# Reading the interface of a minibinder for ribonucleotide-diphosphate reductase subunit alpha

The target sequence, from ribonucleotide-diphosphate reductase subunit alpha: MKTFNYYEYNSKRFDRSAKAEQVRNFIFAFKDGKKWATDYAADMVAKSFSQTYGDKAGNFVLVCAPAANSKKYTKRFSHFASKVSQEAKVQNGNDHLFIYGERTAKHNSANHVSESFGYRVALDREYFKGKKVIIFDDVITSGATAQEFASQLAECGAEVMGAMFLARTKRMYN

The starting design, a 72-residue minibinder: KSRAEKVLGNDREERENKFMRGALFLLLPFYVETDKKDTEKRKAIEAYMEKEAPKLDPVNLAAFEKGWKEAQ

Folding the sequences together gives this model.
Amino acid sequence: MKTFNYYEYNSKRFDRSAKAEQVRNFIFAFKDGKKWATDYAADMVAKSFSQTYGDKAGNFVLVCAPAANSKKYTKRFSHFASKVSQEAKVQNGNDHLFIYGERTAKHNSANHVSESFGYRVALDREYFKGKKVIIFDDVITSGATAQEFASQLAECGAEVMGAMFLARTKRMYN
Amino acid sequence: KSRAEKVLGNDREERENKFMRGALFLLLPFYVETDKKDTEKRKAIEAYMEKEAPKLDPVNLAAFEKGWKEAQ
Repeated sequence: MKTFNYYEYNSKRFDRSAKAEQVRNFIFAFKDGKKWATDYAADMVAKSFSQTYGDKAGNFVLVCAPAANSKKYTKRFSHFASKVSQEAKVQNGNDHLFIYGERTAKHNSANHVSESFGYRVALDREYFKGKKVIIFDDVITSGATAQEFASQLAECGAEVMGAMFLARTKRMYN
Repeated sequence: KSRAEKVLGNDREERENKFMRGALFLLLPFYVETDKKDTEKRKAIEAYMEKEAPKLDPVNLAAFEKGWKEAQ
């Protein structure tokens, strides 16, 4: 699956270190649902969509990767996805994704209860069947989570075009 | 001047470069879909985007668009 990130940060260089801190503060604010960060991210993503797809953006679905629970997913992505959809006319796939329970690997990895009891992500299969989908998430590291989500969408019959991220956590070298 | 500009330290040209890089990324799936007969052309454009995306700025963006149109 093809992936894209707007920013990179790592703490190796003074100028990039300062920029990495700025990017980190932006990402933390986005995760917290702060209006300024959500608006900035949504404007940037919407402009990317509008520039490429123009009037055809309504043929595509933007869907954010699942968070640890429904509350976190809504706090992080609801305003973002709504604004991108309104500004670029892309379909908001978040309205067709449902998270049940909570994923807490930290406690479960210590006790063989590794599967985050009750955690499940459900997709509206009728909605996603035949859809052209772009995945969005705030940060990529290995891409394993995005790839797993892409596979779940493909099982619904969606065509996953790629994934977009605000930032990538980079290697620790110069 | 927005709060994002204060926190990120961005200038206007850097922001435009960012969203244009996103636009080029989104172009690949659209382009591949519209040119279904030419799998080699699709792969060539994918390789071009992967090569050029780290270098993109306003000038390199124009070169990318020109190269893409010439591949028609």

The binder's second helix forms most of the interface. It runs along the target helix bearing Met44, Ser48 and Thr52 and reaches strand residues including Phe4, Ile134 and Met164. The binder's first helix rests on an aromatic patch made of target Phe26, Trp36 and Tyr40.

All structures and binding changes described here are computed predictions, not experimental observations. Each mutant alters only the binder, and is built from and compared with the best design so far.

## The middle of helix 2 and the loop before it

Consider p.Leu26Met. Binder Leu26 nestles among target Ser48, Phe49, Thr52, Tyr53, Ile134 and Met164, with a backbone hydrogen bond to Tyr53. Does the change raise, lower or preserve predicted binding?

It lowers it, and leucine stays. The mutant cannot be placed on the target with confidence, so its contacts are unknown. Flexible methionine may fill this largely hydrophobic pocket less snugly than branched leucine.

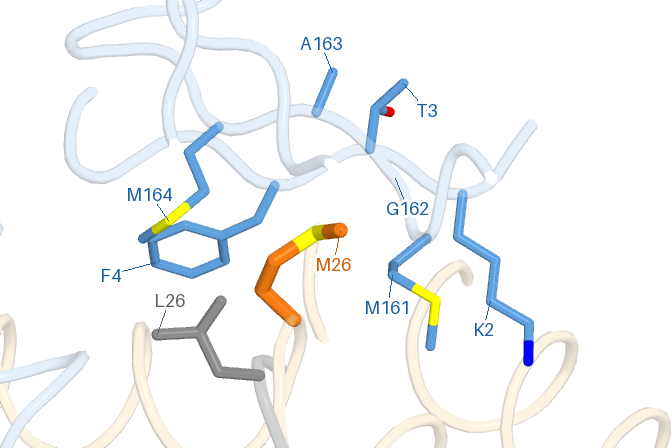
The p.Leu26Met change, with the old side chain gray, the new one orange and target residues, including Phe4, Met161 and Met164, blue. Here and below, any dashes link polar atoms that lie close in one sampled model; some don't hold up in repeat predictions, and the text doesn't count them.

The p.Leu26Ile mutant offers the same pocket an isomer of leucine. What verdict describes the predicted consequence for binding?

Decline, so the starting design stands. Again the modelled placement is too uncertain to read. Isoleucine branches closer to the backbone, which suggests that shape matters here as well as hydrophobicity.

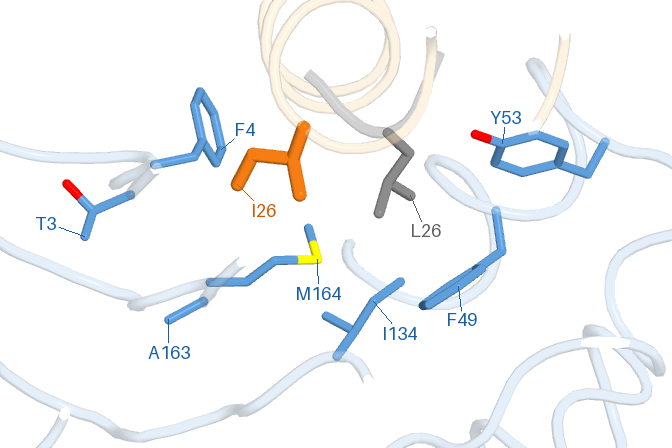
The p.Leu26Ile change with target Phe49, Tyr53, Ile134 and Met164.

Next, p.Asp11Leu alters a loop residue with no lasting target contact, while p.Phe19Ile replaces a ring lying against target Met44 and Lys47. Is this mutant predicted to bind more tightly or more loosely?

Neither; it ranks about the same and is set aside. Leu11 reaches target Tyr7, Phe26 and Tyr40, and Ile19 keeps the ring's partners and the backbone hydrogen bond to Ser48. Helix 1 gains some contacts and loses others, perhaps leaving no net benefit.

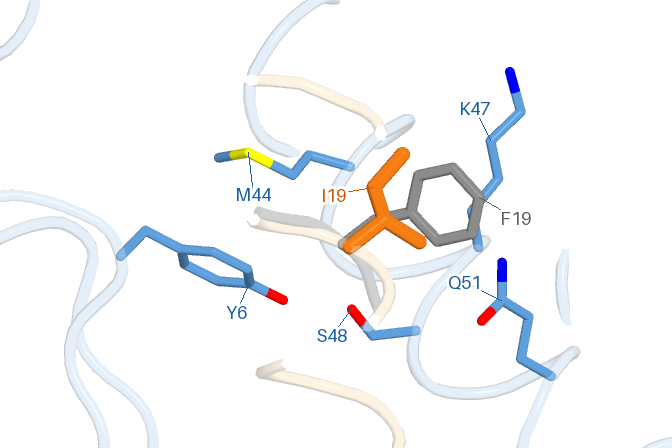
The p.Phe19Ile change with target Met44, Lys47 and Ser48.

Binder Asn10, in the loop, has no steady partner, whereas Arg21 leans on target Phe4. Should p.Asn10Tyr with p.Arg21Glu count as a predicted gain of binding?

No, the effect is about neutral, and neither is kept. Tyr10 finds no partner either, and Glu21 still meets Phe4. Reversing the charge appears to matter little, although the paired change limits that inference.

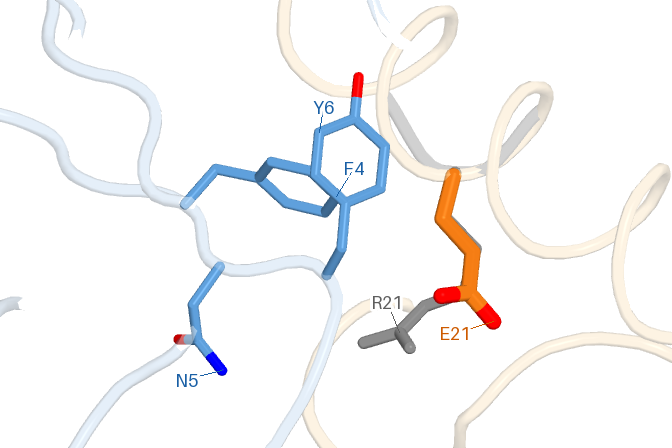
The p.Arg21Glu change with target Phe4, Asn5 and Tyr6.

With p.Arg21Ala, that same arginine against target Phe4 is trimmed to a methyl group. What happens to predicted affinity?

It rises sharply, making this the best design so far. Ala21 still touches Phe4, while binder Arg15 gains a salt bridge to target Asp43 and binder Val59 meets target Glu8. A small nonpolar group probably lets the helix settle against the ring better than either charged side chain does.

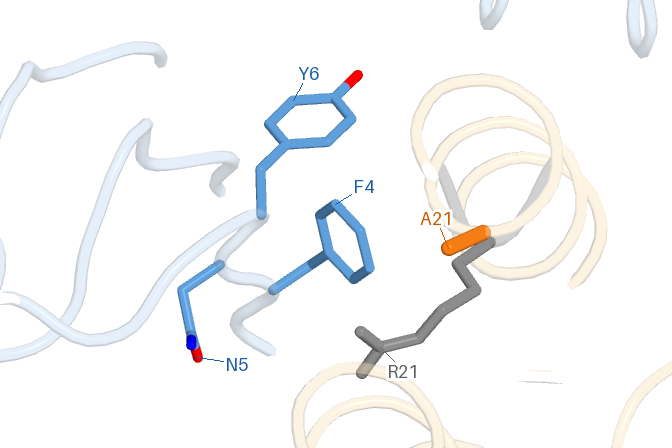
The p.Arg21Ala change with target Phe4, Asn5 and Tyr6.

Binder Ala23 sits against target Ser48 and Gln51, with a backbone hydrogen bond to Thr52. How would p.Ala23Gln alter the modelled engagement?

It weakens it greatly, so alanine stays. Gln23 adds a hydrogen bond to the backbone of Gln51, but the Ser48 contact disappears, as does the salt bridge from binder Arg15 to target Asp43. The helices probably lie too close to admit glutamine without shifting.

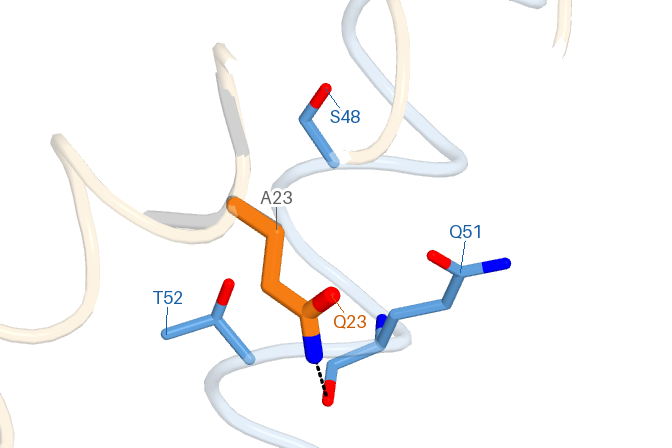
The p.Ala23Gln change with target Ser48, Gln51 and Thr52.

## The flanks and the aromatic patch

Consider p.Leu24Phe, p.Leu27Tyr and p.Val59Phe together. Binder Leu24 grazes target Thr52, Leu27 rests on it, and Val59 in helix 4 touches target Tyr7 and Glu8. Do these rings raise, lower or preserve predicted binding?

They lower it and are dropped. Phe24 has no stable contact, Tyr27 still meets Thr52, and Phe59 retains only Glu8. Binder Arg15 also loses its salt bridge. The added bulk may disturb the fit, but no single change can be blamed.

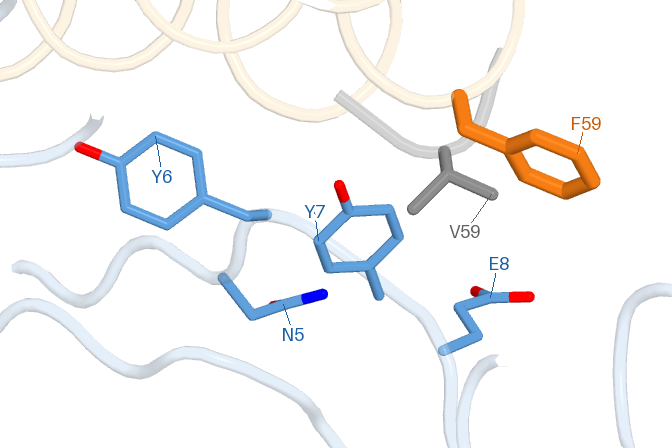
The p.Val59Phe change with target Tyr7 and Glu8.

At the end of helix 1, binder Leu8 lies against target Gln22, Phe26 and Tyr40, while binder Lys6 and Gly9 only brush Gln22. What word sums up the predicted effect of p.Lys6His, p.Leu8Ser and p.Gly9Lys?

Decline, and a steep one, so none is kept. No new residue holds a steady contact, and binder Ala4 leaves target Trp36 and Tyr40. Small, polar serine plausibly fails to cover the aromatic patch, though losing a flexible glycine could also contribute.

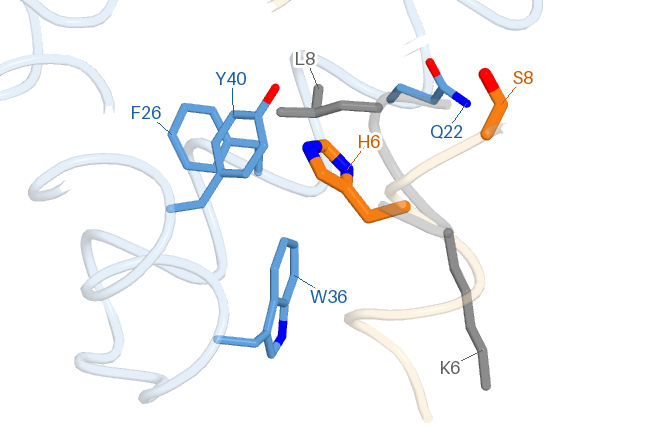
The p.Leu8Ser and p.Lys6His changes, with the old binder laid onto the new pose, beside target Gln22, Phe26, Trp36 and Tyr40.

The pair p.Leu8Phe and p.Leu26Thr replaces both the leucine on the aromatic patch and the one in the pocket by target Phe49. Is the modelled binding tighter or looser?

Far looser, and both leucines remain. Phe8 spreads across the patch, but binder Arg3 and Ala4 lose their hold on target Trp36. Thr26 hydrogen-bonds to target Thr52 while giving up Ser48 and Ile134. An underfilled pocket would fit the earlier sensitivity of position 26, though neither change is isolated.

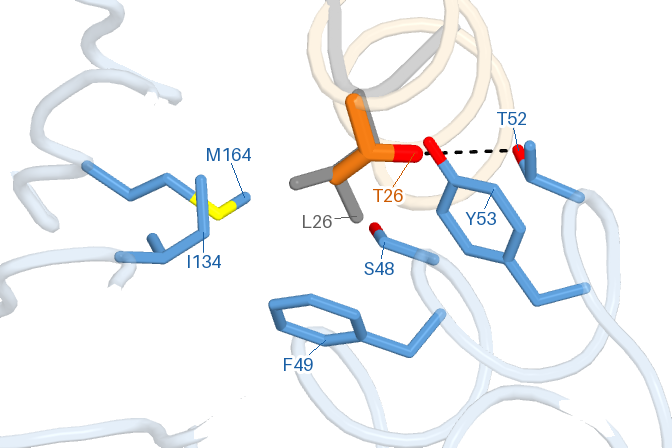
The p.Leu26Thr change with target Phe49, Thr52, Tyr53 and Met164.

## Where helix 2 meets the target's strands and helix

Binder Pro29 touches target Met161. Should p.Pro29Leu be considered a gain-of-binding mutant?

Yes, it is predicted to gain binding and becomes the best design so far. Leu29 keeps Met161 and adds target Lys2, Ile134 and Gly162, although binder Leu26 lets go of Ile134. Leucine probably covers more of this surface, and it restores a backbone amide hydrogen that may steady the helix.

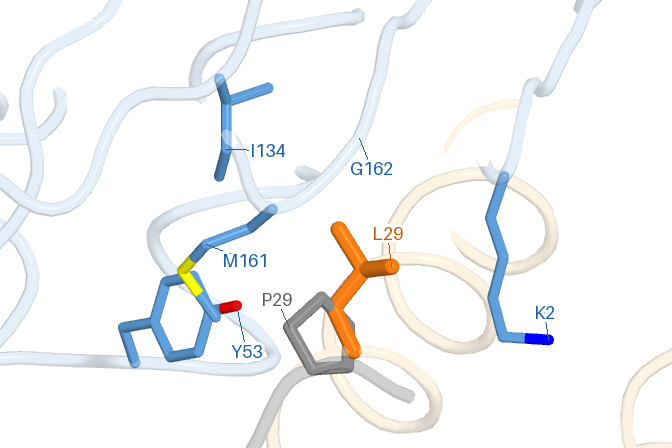
The p.Pro29Leu change with target Lys2, Ile134, Met161 and Gly162.

One turn away, binder Phe25 spans target Lys2, Thr3, Phe4, Ala163 and Met164. How does predicted affinity respond to p.Phe25Val?

It falls a long way, so phenylalanine stays. Val25 reaches only Phe4, and binder Glu33 loses its salt bridge to target Lys132. Valine is hydrophobic but seems too short to bridge the two strands.

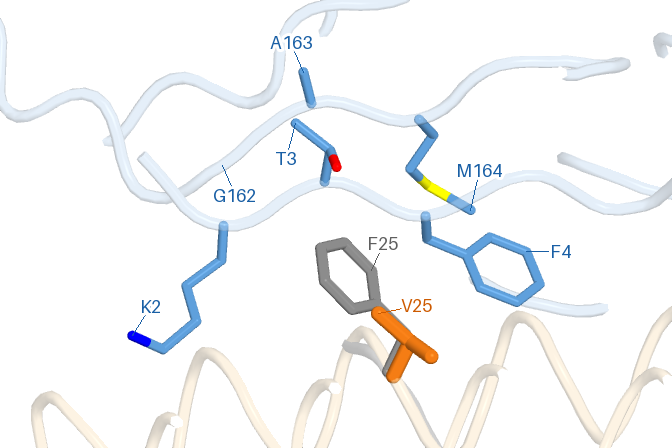
The p.Phe25Val change with target Lys2, Thr3, Phe4, Ala163 and Met164.

Binder Met20 rests on target Gln51. How would p.Met20Leu affect engagement in the model?

It weakens it severely and is discarded. Leu20 only skims Gln51, and binder Asn60 loses a hydrogen bond to the backbone of target Asn5. Methionine's reach may help, but these contacts do not explain so large an effect.

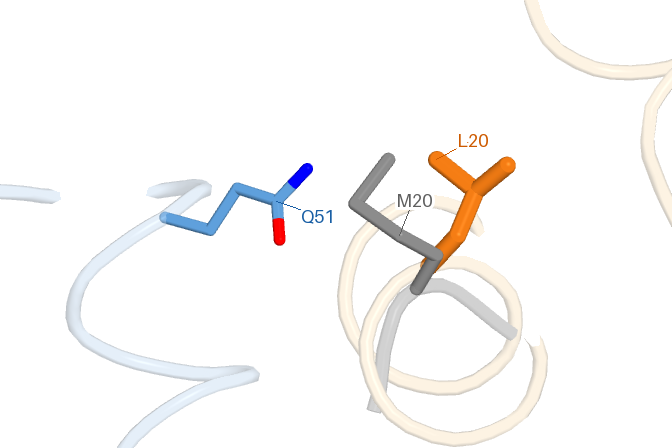
The p.Met20Leu change with target Gln51.

Consider p.Phe19Ile, p.Leu27Ala and p.Phe30Leu. Binder Phe19 touches target Met44 and Lys47, Leu27 touches target Thr52, and Phe30 touches target Tyr53. Does the combination raise, lower or preserve predicted binding?

It raises it, and all three carry forward. Ile19 keeps the same partners, Ala27 nearly leaves Thr52, and Leu30 reaches target Phe60 as well as Tyr53. Leucine may fit well against those rings, but the credit belongs to the set.

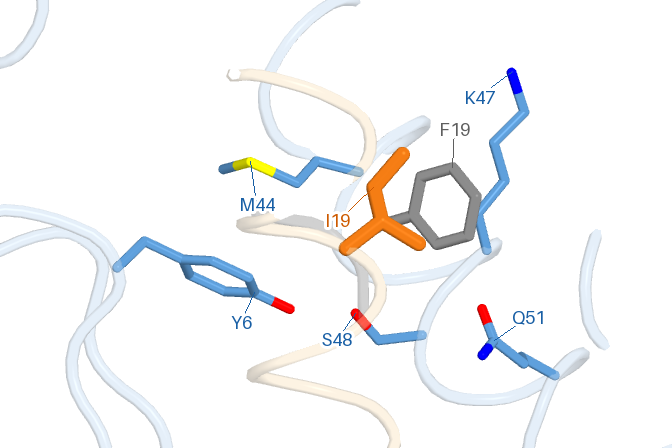
The p.Phe19Ile change with target Met44, Lys47, Ser48 and Gln51.

## The two ends of the interface

Binder Glu33 touches target Met161 and forms a salt bridge with Lys132, but also lies near the target's negatively charged Glu159. What is the predicted binding consequence of p.Glu33Ser?

None to speak of, so the best design so far stands. Ser33 hydrogen-bonds to both Lys132 and Glu159 and still touches Met161. Losing an attraction and a repulsion together may roughly balance out.

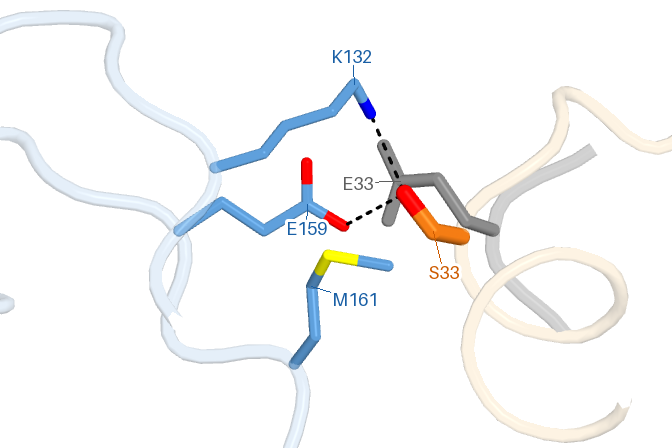
The p.Glu33Ser change with target Lys132, Glu159 and Met161.

The p.Glu33Ala mutant leaves that position, beside target Lys132 and Glu159, with no polar side chain. Is it expected to be a tighter or a looser binder?

Neither; predicted affinity roughly matches, and the change is not adopted. Ala33 makes only glancing contact with target Glu159 and Met161, which suggests that glutamate offers little net benefit here.

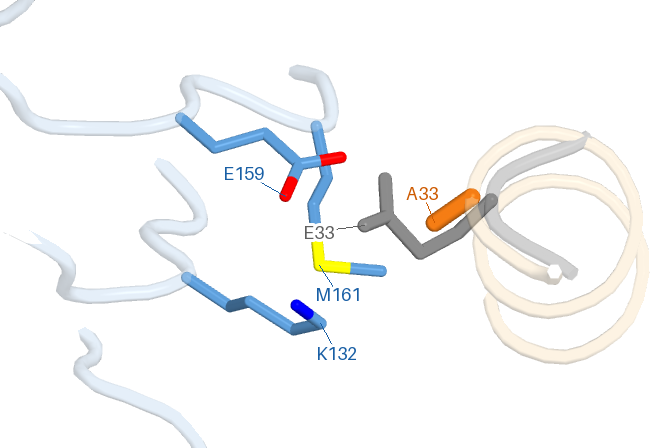
The p.Glu33Ala change with target Lys132, Glu159 and Met161.

At the other end, binder Leu8 now lies on target Phe26 and Tyr40, with a backbone hydrogen bond to Lys19. Does p.Leu8Val count as a gain of binding?

No, predicted binding is about level, and leucine stays. Val8 lacks that hydrogen bond but still touches both rings, so a smaller hydrophobic side chain appears sufficient.

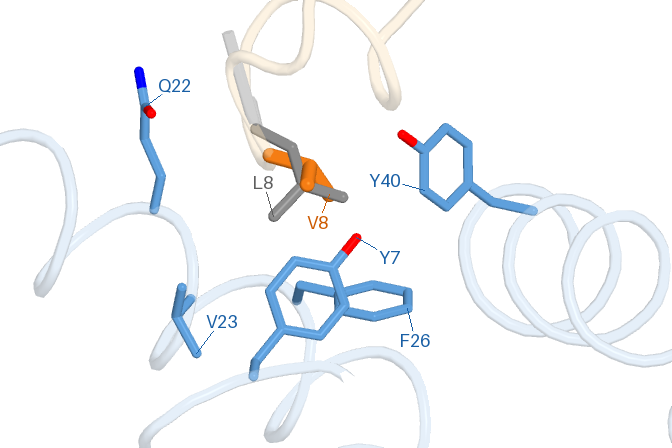
The p.Leu8Val change with target Gln22, Phe26 and Tyr40.

Binder Leu28 in helix 2 has no consistent target contact, and Glu33 still pairs with target Lys132. What do p.Leu28Ile and p.Glu33Ser together do to predicted affinity?

It rises, giving a new best design so far. Ile28 brushes target Lys2, while Ser33 hydrogen-bonds to target Lys132 and Glu159 and adds a backbone bond to Lys132. Since serine alone is neutral, Ile28 seems to matter, by itself or together with serine. Its faint contact does not explain why.

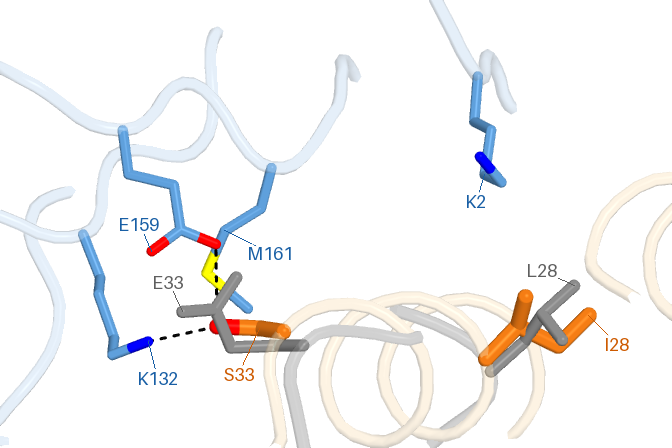
The p.Glu33Ser and p.Leu28Ile changes with target Lys2, Lys132, Glu159 and Met161.

Binder Asp11 has no steady partner, Ala21 rests on target Phe4, and Ser33 bonds to target Lys132 and Glu159. How would p.Asp11Ser, p.Ala21Ser and p.Ser33Pro alter predicted engagement?

They weaken it greatly and are not kept. Ser11 remains unengaged, Ser21 still meets Phe4, and Pro33 loses its hold on the target. Binder Tyr48 also loses a hydrogen bond to target Thr52. Proline may distort the helix, and serine may suit Phe4 less well than alanine does, but their effects cannot be separated.

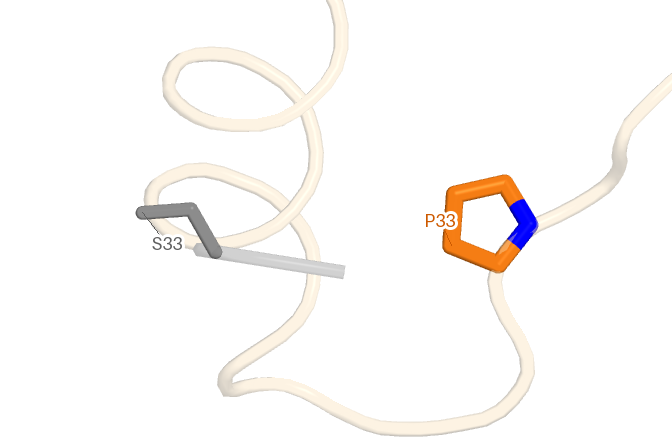
The p.Ser33Pro change, with the old binder laid onto the new pose and no target residue near enough to draw.

## The whole interface

The best design overall carries p.Phe19Ile, p.Arg21Ala, p.Leu27Ala, p.Leu28Ile, p.Pro29Leu, p.Phe30Leu and p.Glu33Ser. It is predicted to bind far better than the start, and its interface is modelled with confidence.

Its sequence: KSRAEKVLGNDREERENKIMAGALFLAILLYVSTDKKDTEKRKAIEAYMEKEAPKLDPVNLAAFEKGWKEAQ

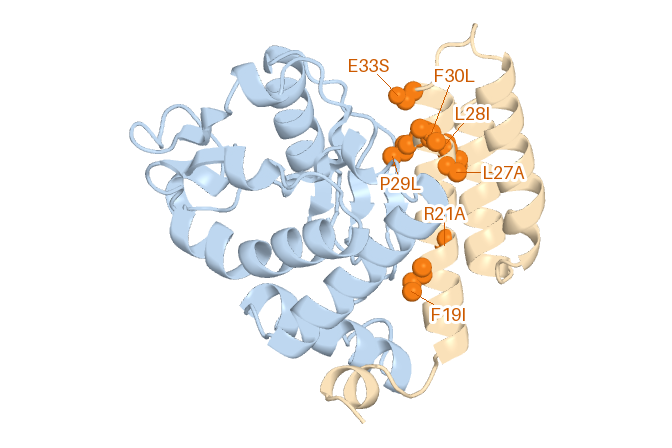
The final complex, with the target pale blue, the binder pale orange and side chains that differ from the start as orange spheres.

The predictions favor a hydrophobic face on helix 2 with closely matched shapes: a large ring at binder position 25 across the target's strands, leucine at 26 by target Phe49 and Tyr53, and leucine at 29 against target Met161. They favor alanine at 21 and 23, where room appears limited, and methionine over leucine at 20. Binder Ile19, Ala27 and Leu30 are supported as a group, and Ile28 with Ser33 as a pair. On helix 1, leucine or valine at position 8 serves the aromatic patch.

The predictions disfavor long polar side chains at 21 and 23, shrinking Phe25 and even conservative replacements of Leu26. Less certainly, because they come with other changes, serine at 8, proline at 33 and extra rings on the flanks are also worth avoiding.